# Fitting a minibinder to a Bacteroidota amidase

How does a small protein grip a surface that mixes backbone amides with greasy side chains? This site on an N-acetylmuramoyl-L-alanine amidase from Bacteroidota offers a strand flanked by helices. A binder must replace the hydrogen bonds that water makes there while covering nonpolar atoms snugly. All structures and binding effects below come from computer prediction, with no laboratory measurement behind them.

Target sequence: MTREKDTSLSMNERMLMIKKEDPDFLISIHLNSSSKDSIKGVSTYYRHIGFRPLTQFILTEMLKLKLDNFGNIGSFNFTLNAPTDYPNCLVEVAFLSNKEDEQHIMNPKFHKEVATQITKGIKNWLKSMR

Starting binder, 81 residues: MLEEIRVLGRPAYLARVDGRGALDIFFPPRAPDAEVYQVVVRVDGELLAVTPILYASDSEEEVRRKREAALRLLRELVRRR

Co-folded model of the target and the binder:
């Protein structure tokens, strides 16, 4: 590739900015669609096992939407999950095709439902730590 | 491509991330020429990031629609704080 790709923030630069904000926890949300893959549904990802309860609480609430369960998955693939000094969770909302994805991705009601369920999962997690 | 935006009155940025078309929306922005992320430090200490996944095959219209969808979801998350 002959084009300069350095027009965006690198992942390391993103992690540095996040570290400077000193958050109590991080929720990263991926909205993913692919016309070529059969990946579908919702999944949550943790890297450090101590954060699995957070990711499970969020997945549990997300499954109340009519989305397929792809699972609560331990993974080293997400740099945003690497820090150990604050809990973090990556939520992937994956759709089957551009047609179904466009209906869900463009639907303001779906966005409200997703935001409600993620927020509820976080609240339930916080309660569980008392 | 970097764009300064606002999410419910808060400054934020849209940028393309290395990693083949990920687009992150963050708050508050710390690098105006780069992809931004959302930080909700003092409400509940929550940091939010919403990333529409972009592919090299996406048209300009598909990119715009995905960006708009990510912004809408982010607004709904911020509103529930």
């Amino acid at each position: 590739m002959t084009r300069e790709k350095d027009t965006s923030l690198s992942m390391n630069e993103r992690m540095l900015m996040i570290k400077k904000e000193d958050p109590d926890f991080l929720i990263s949300i991926h909205l993913n669609s692919s016309s070529k893959d059969s990946i579908k549904g919702v999944s949550t990802y943790y890297r450090h096992i101590g954060f699995r309860p957070l990711t499970q609480f969020i997945l549990t609430e997300m499954l109340k939407l009519k989305l397929d369960n792809f699972g609560n998955i331990g993974s080293f693939n997400f740099t945003l999950n690497a820090p150990t000094d604050y809990p973090n969770c990556l939520v992937e909302v994956a759709f089957l095709s551009n047609k179904e994805d466009e209906q869900h991705i463009m639907n303001p009601k779906f966005h409200k439902e997703v935001a409600t369920q993620i927020t509820k999962g976080i609240k339930n997690w916080l309660k569980s730590m008392r | 491509m970097l764009e300064e935006i606002r999410v419910l009155g808060r400054p934020a940025y849209l940028a393309r991330v290395d990693g083949r078309g990920a687009l992150d929306i963050f708050f508050p922005p710390r690098a105006p020429d780069a992809e931004v992320y959302q930080v909700v430090v003092r409400v509940d200490g929550e940091l939010l990031a919403v990333t529409p996944i972009l592919y090299a095959s996406d048209s300009e219209e598909e990119v715009r629609r995905k960006r708009e969808a990510a912004l809408r979801l982010l607004r709904e998350l911020v509103r529930r704080r």

At the start, binder residues 45–53, centered on its fourth strand, pair with target residues 24–31, while the binder's helix lies against the target helix bearing H111 and A115. Each candidate is built from the running best and compared with it.

## 1. F26W+R30D

What happens when two binder loop residues change through F26W+R30D?

Prediction: The pair is computed to be unfavorable and is dropped. Neither original residue has a steady target contact, and the candidate cannot be placed reliably. A larger ring or a reversed charge might disturb the loop, but contacts do not explain the loss.

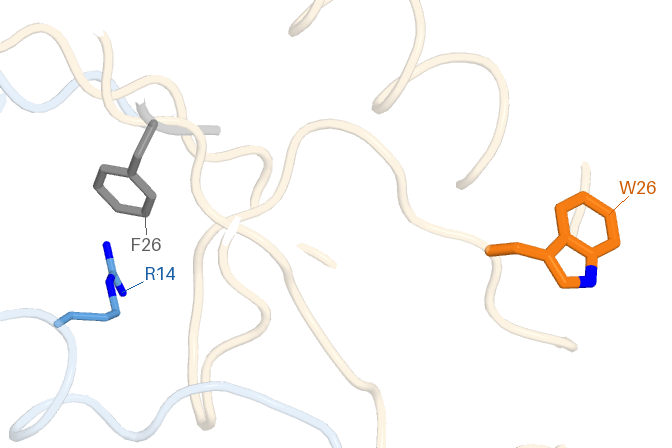
F26W is overlaid on the earlier pose near target R14, with the old side chain gray, the new one orange and target residues blue. Dashes in these pictures mark polar contacts in a single prediction; the discussion ignores those that don't recur across predictions.

## 2. G45V+R72Y

How does G45V+R72Y, in a loop and the helix, fare?

Prediction: It is computed to be strongly unfavorable, and the starting design stays. Binder G45 forms backbone hydrogen bonds with target D24 and F25, while binder R72 rests against target P108 and H111. The candidate has no trustworthy pose. Valine may resist a backbone shape that glycine allows, or tyrosine may fit poorly; the pair cannot tell us which.

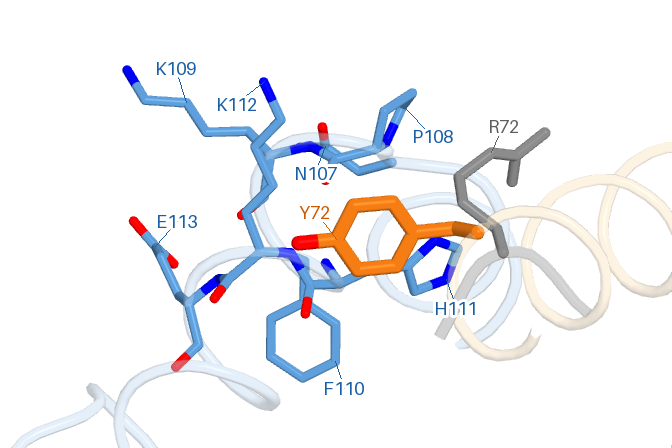
R72Y is overlaid on the earlier pose beside target residues N107 through E113.

## 3. T51Q

What does T51Q do on the fourth strand?

Prediction: The edit is computed to be neutral and is not kept. Like threonine, glutamine bonds through its backbone to target I29 and L31 and touches target H30. Its longer side chain adds hydrogen bonds to target R14 and H30, but binder I53 loses touch with that histidine, perhaps offsetting them.

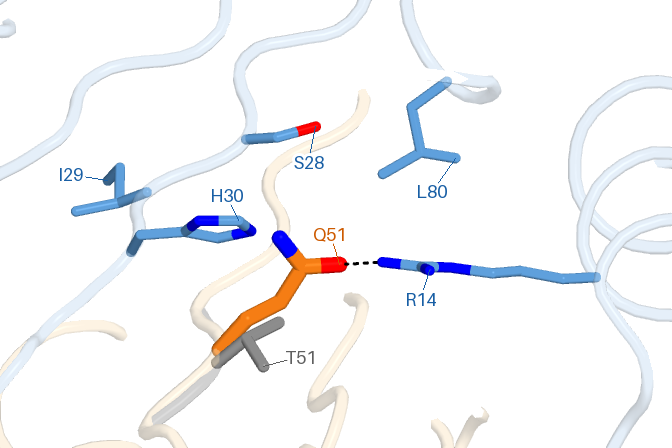
T51Q is shown with target R14, S28, I29, H30 and L80.

## 4. E46D+L47F

What follows from E46D+L47F at the start of that strand?

Prediction: Together they are computed to be unfavorable and are discarded. Binder E46 lies against target F25, and binder L47 nestles among target I18, P23 and L26 while pairing with the target strand. The candidate's placement is uncertain, so neither the shorter acid nor the bulkier ring can be singled out.

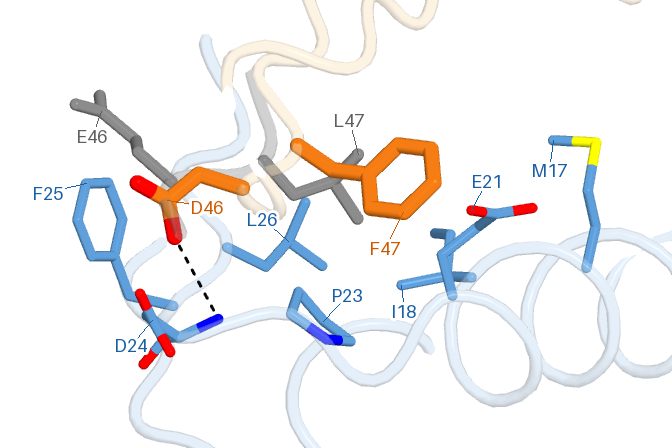
L47F and E46D are shown with target M17, I18, E21 and P23 through L26.

## 5. D24P

Does D24P, in a binder loop, make a difference?

Prediction: Computed to be favorable, this candidate becomes the running best. Neither aspartate nor proline holds a steady target contact here, although binder Y13 now meets target E21. The benefit may be indirect, since proline restricts the backbone and removes a negative charge.

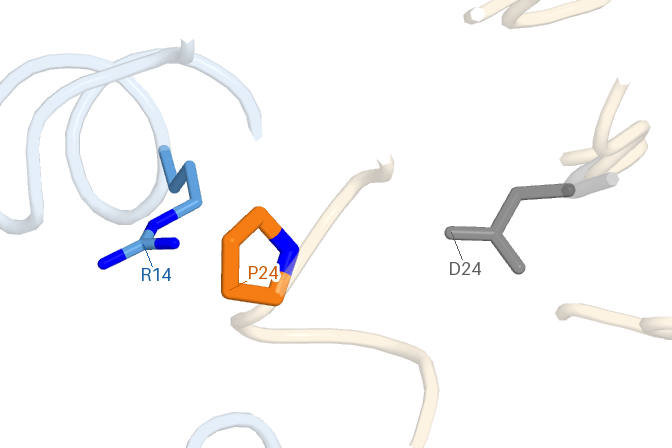
D24P is shown near target R14, with the old binder overlaid on the new pose.

## 6. M1R+R80E

What about M1R+R80E, at opposite ends of the chain?

Prediction: The pair is computed to be neutral and is left behind. Binder M1 only grazes target L9, and its replacement finds no steady partner. At binder position 80, glutamate keeps arginine's contacts with target A115 and T119 and its hydrogen bond to target T116. Although contacts elsewhere rearrange, this position apparently accepts either charge.

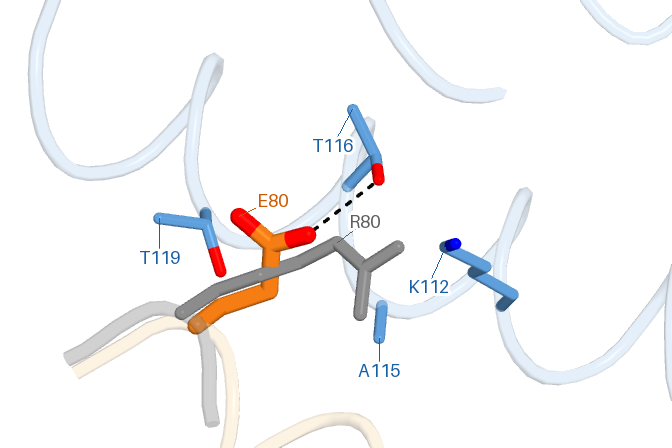
R80E is shown with target K112, A115, T116 and T119.

## 7. E46W

How does the fourth strand respond to E46W?

Prediction: Tryptophan is computed to be favorable and joins the running best. Glutamate touches only target F25, whereas the indole also reaches target T119, I122, K123 and L126. A broad ring plausibly covers this largely nonpolar patch between strand and helix better than an acid can. Binder Y13 loses target E21, and binder R30 loses a salt bridge to target E92, yet the candidate still comes out ahead.

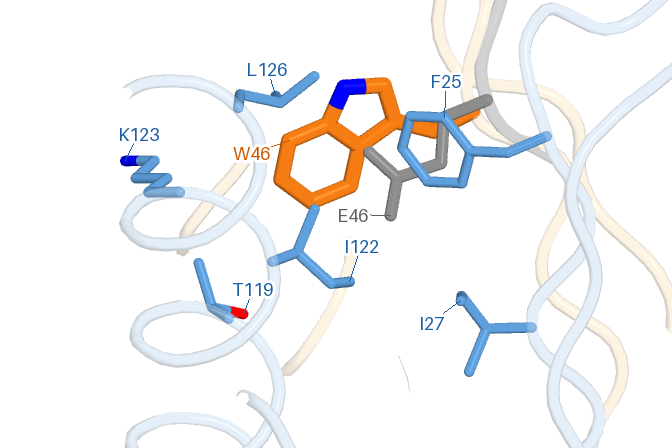
E46W is shown with target F25, I27, T119, I122, K123 and L126.

## 8. L48F

What does L48F bring, two residues along?

Prediction: The computed effect is neutral, so leucine stays. Phenylalanine keeps the contact with target I27 and extends to target I122. Binder W46 already touches that isoleucine, so extra coverage may be worth little.

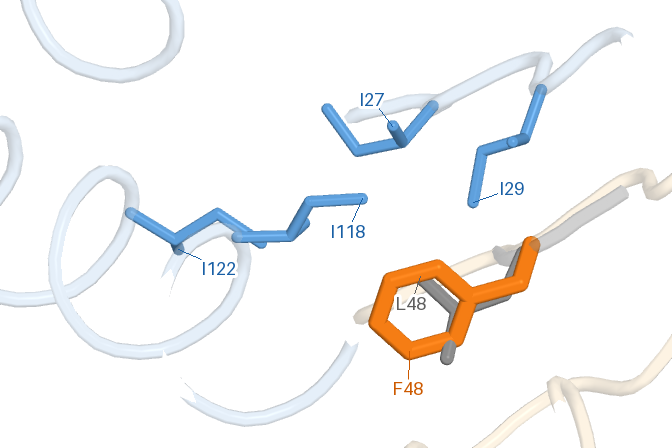
L48F is shown with target I27, I29, I118 and I122.

## 9. V40S+L77V

What comes of V40S+L77V, in the third strand and the helix?

Prediction: This combination is computed to be favorable, and both edits carry forward. Binder V40 has no steady partner, but serine's hydroxyl hydrogen bonds to target R14. At binder position 77, the smaller valine keeps target A115 and gives up target I118. Binder V17, P24 and F27 gain contacts with target M11, E92 and A94, respectively. The binder may be settling more closely, though neither edit can claim sole credit.

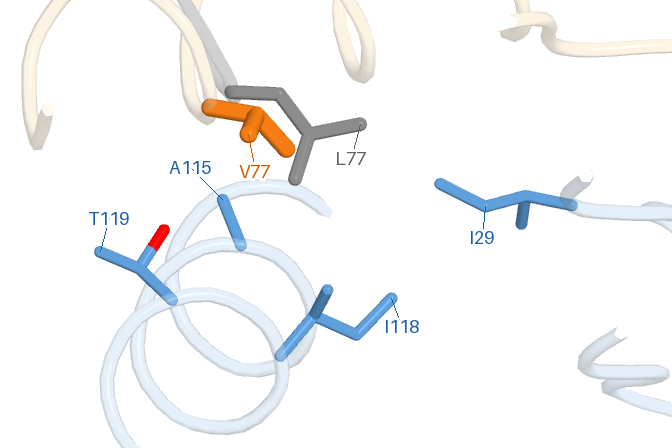
L77V is shown with target I29, A115, I118 and T119.

## 10. T51N

Where does T51N leave the design?

Prediction: It is computed to be neutral, and threonine remains. Asparagine adds a hydrogen bond to target H30, but binder positions 51 and 53 both lose their backbone bonds to target L31. As with glutamine, a new polar contact seems to be traded against existing ones.

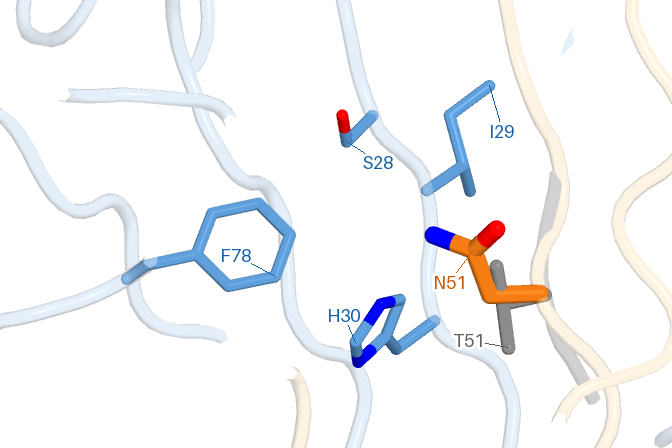
T51N is shown with target S28, I29, H30 and F78.

## 11. K66A+R81I

What if two positive charges go, through K66A+R81I?

Prediction: The computed result is neutral, and neither edit is adopted. Binder K66 hydrogen bonds to the backbone of target S33; alanine cannot, and touches target L96 instead. Binder position 81 merely brushes the target with either residue. Neither charge appears essential.

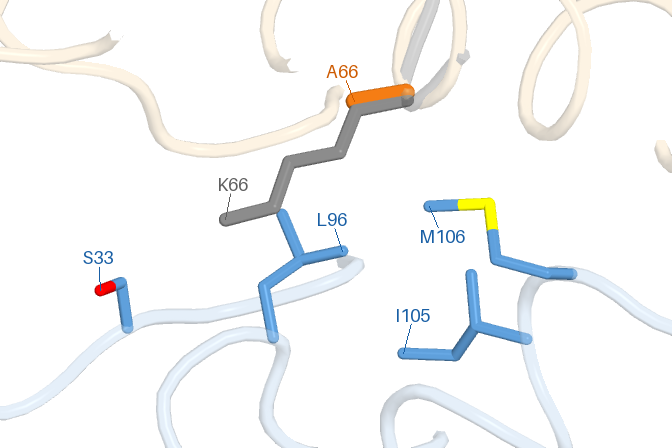
K66A is shown with target S33, L96, I105 and M106.

## 12. G21P+L47F

How does G21P+L47F, in a loop and the fourth strand, compare?

Prediction: These edits are computed to be neutral and are set aside. Proline skims target H30, where glycine has no steady contact. Phenylalanine preserves leucine's contacts and adds target E21, while binder W46 loses target L126. The ring's tolerance here casts suspicion on E46D in candidate 4, although the surrounding sequence now differs.

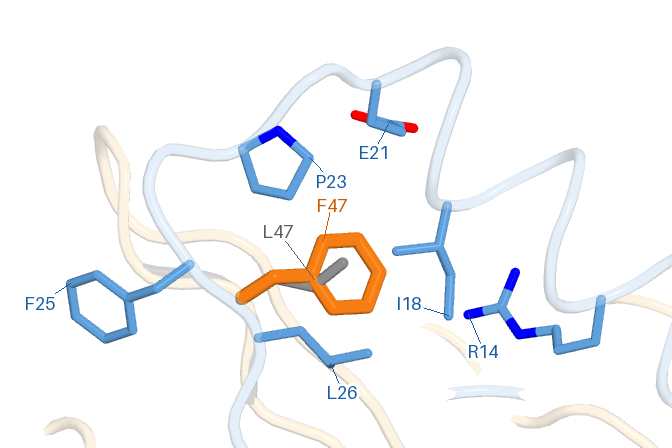
L47F is shown with target R14, I18, E21, P23, F25 and L26.

## 13. E76A

What is the effect of E76A in the helix?

Prediction: Alanine is computed to be neutral, leaving the running best unchanged. Glutamate leans on target K112, whereas alanine only brushes target H111, K112 and A115. Despite the opposite charges, the glutamate–lysine contact seems to contribute little.

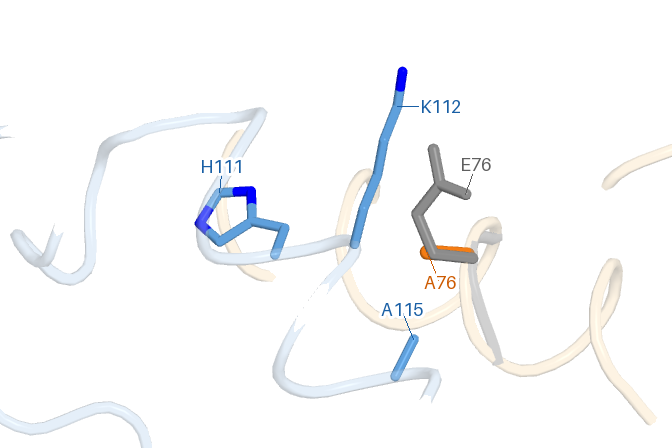
E76A is shown with target H111, K112 and A115.

## 14. L73R

And L73R, one helical turn away?

Prediction: Arginine is computed to be strongly unfavorable and is rejected. Binder L73 sits among target L31, H111, V114 and A115, bridging strand and helix. No dependable pose emerges for the candidate, probably because a long, charged side chain is costly to bury in this mostly hydrophobic pocket.

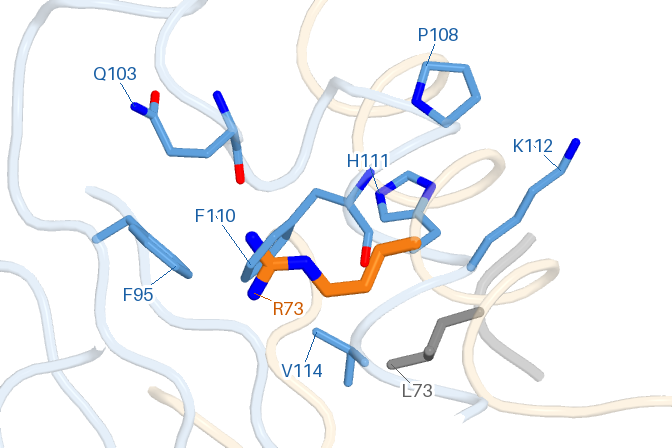
L73R is overlaid on the earlier pose with target F95, Q103, P108, F110, H111, K112 and V114.

## 15. F27I

How does a binder loop take F27I?

Prediction: The swap is computed to be neutral and is not retained. Phenylalanine touches target I39, F70 and A94. Isoleucine instead meets target L96, with a backbone hydrogen bond to target N32. The loop apparently has more than one comparable way to rest here.

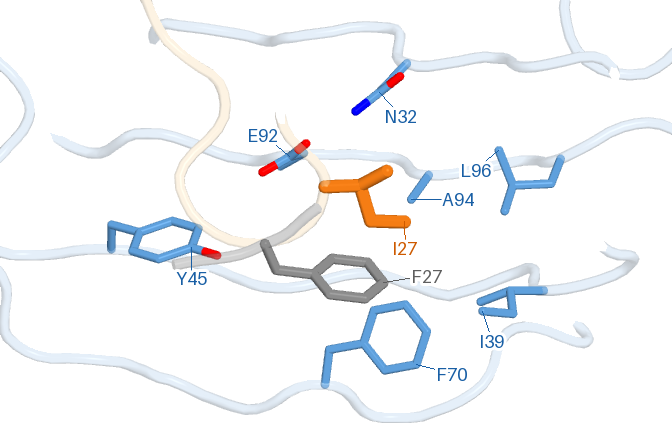
F27I is shown with target N32, I39, Y45, F70, E92, A94 and L96.

## 16. P24E

What does P24E do in the same loop?

Prediction: Glutamate is computed to be unfavorable, so proline stays. By now binder P24 lies against target Y45 and E92, while glutamate finds no steady contact. The pose shifts, and binder M1 and R16 lose backbone bonds to target T7 and L9. Both acids tried here trail proline, suggesting that rigidity helps or that negative charge near target E92 hurts.

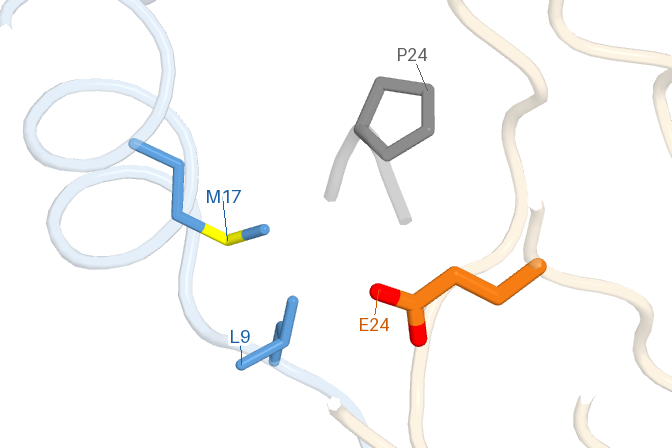
P24E is shown with target L9 and M17, with the old binder overlaid on the new pose.

## What this target wants

The overall best is candidate 9, carrying D24P+V40S+E46W+L77V. It is computed to be far more favorable than the start, with a confidently modelled interface.

Final binder: MLEEIRVLGRPAYLARVDGRGALPIFFPPRAPDAEVYQVSVRVDGWLLAVTPILYASDSEEEVRRKREAALRLLREVVRRR

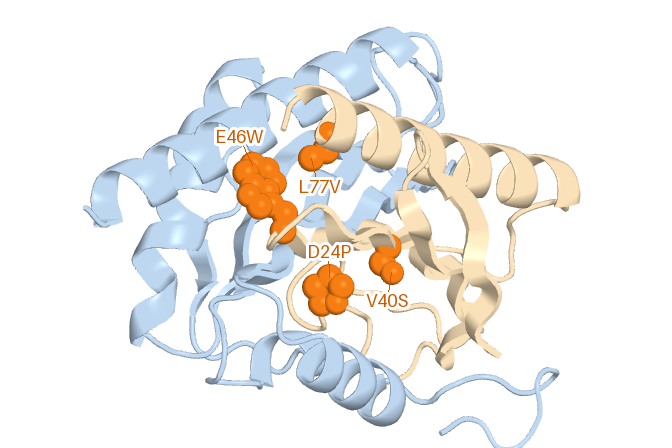
The final complex shows the target in pale blue and the binder in pale orange, with side chains that differ from the start as orange spheres.

The predictions favor a binder strand paired along target F25–L31, with hydrophobic side chains at binder positions 47 and 48 and a broad aromatic at 46 reaching toward target I122 and L126. They favor leucine at binder position 73, in the pocket by target L31 and V114, and proline at 24. Serine at binder position 40, bonding to target R14, and a compact valine at 77 are favored as a pair.

Binder positions 27, 51, 66, 76 and 80 tolerate the alternatives tried, and extra contacts alone bring no assured gain. The predictions argue against arginine at binder position 73, acids at 24, and the combinations G45V+R72Y, E46D+L47F and F26W+R30D.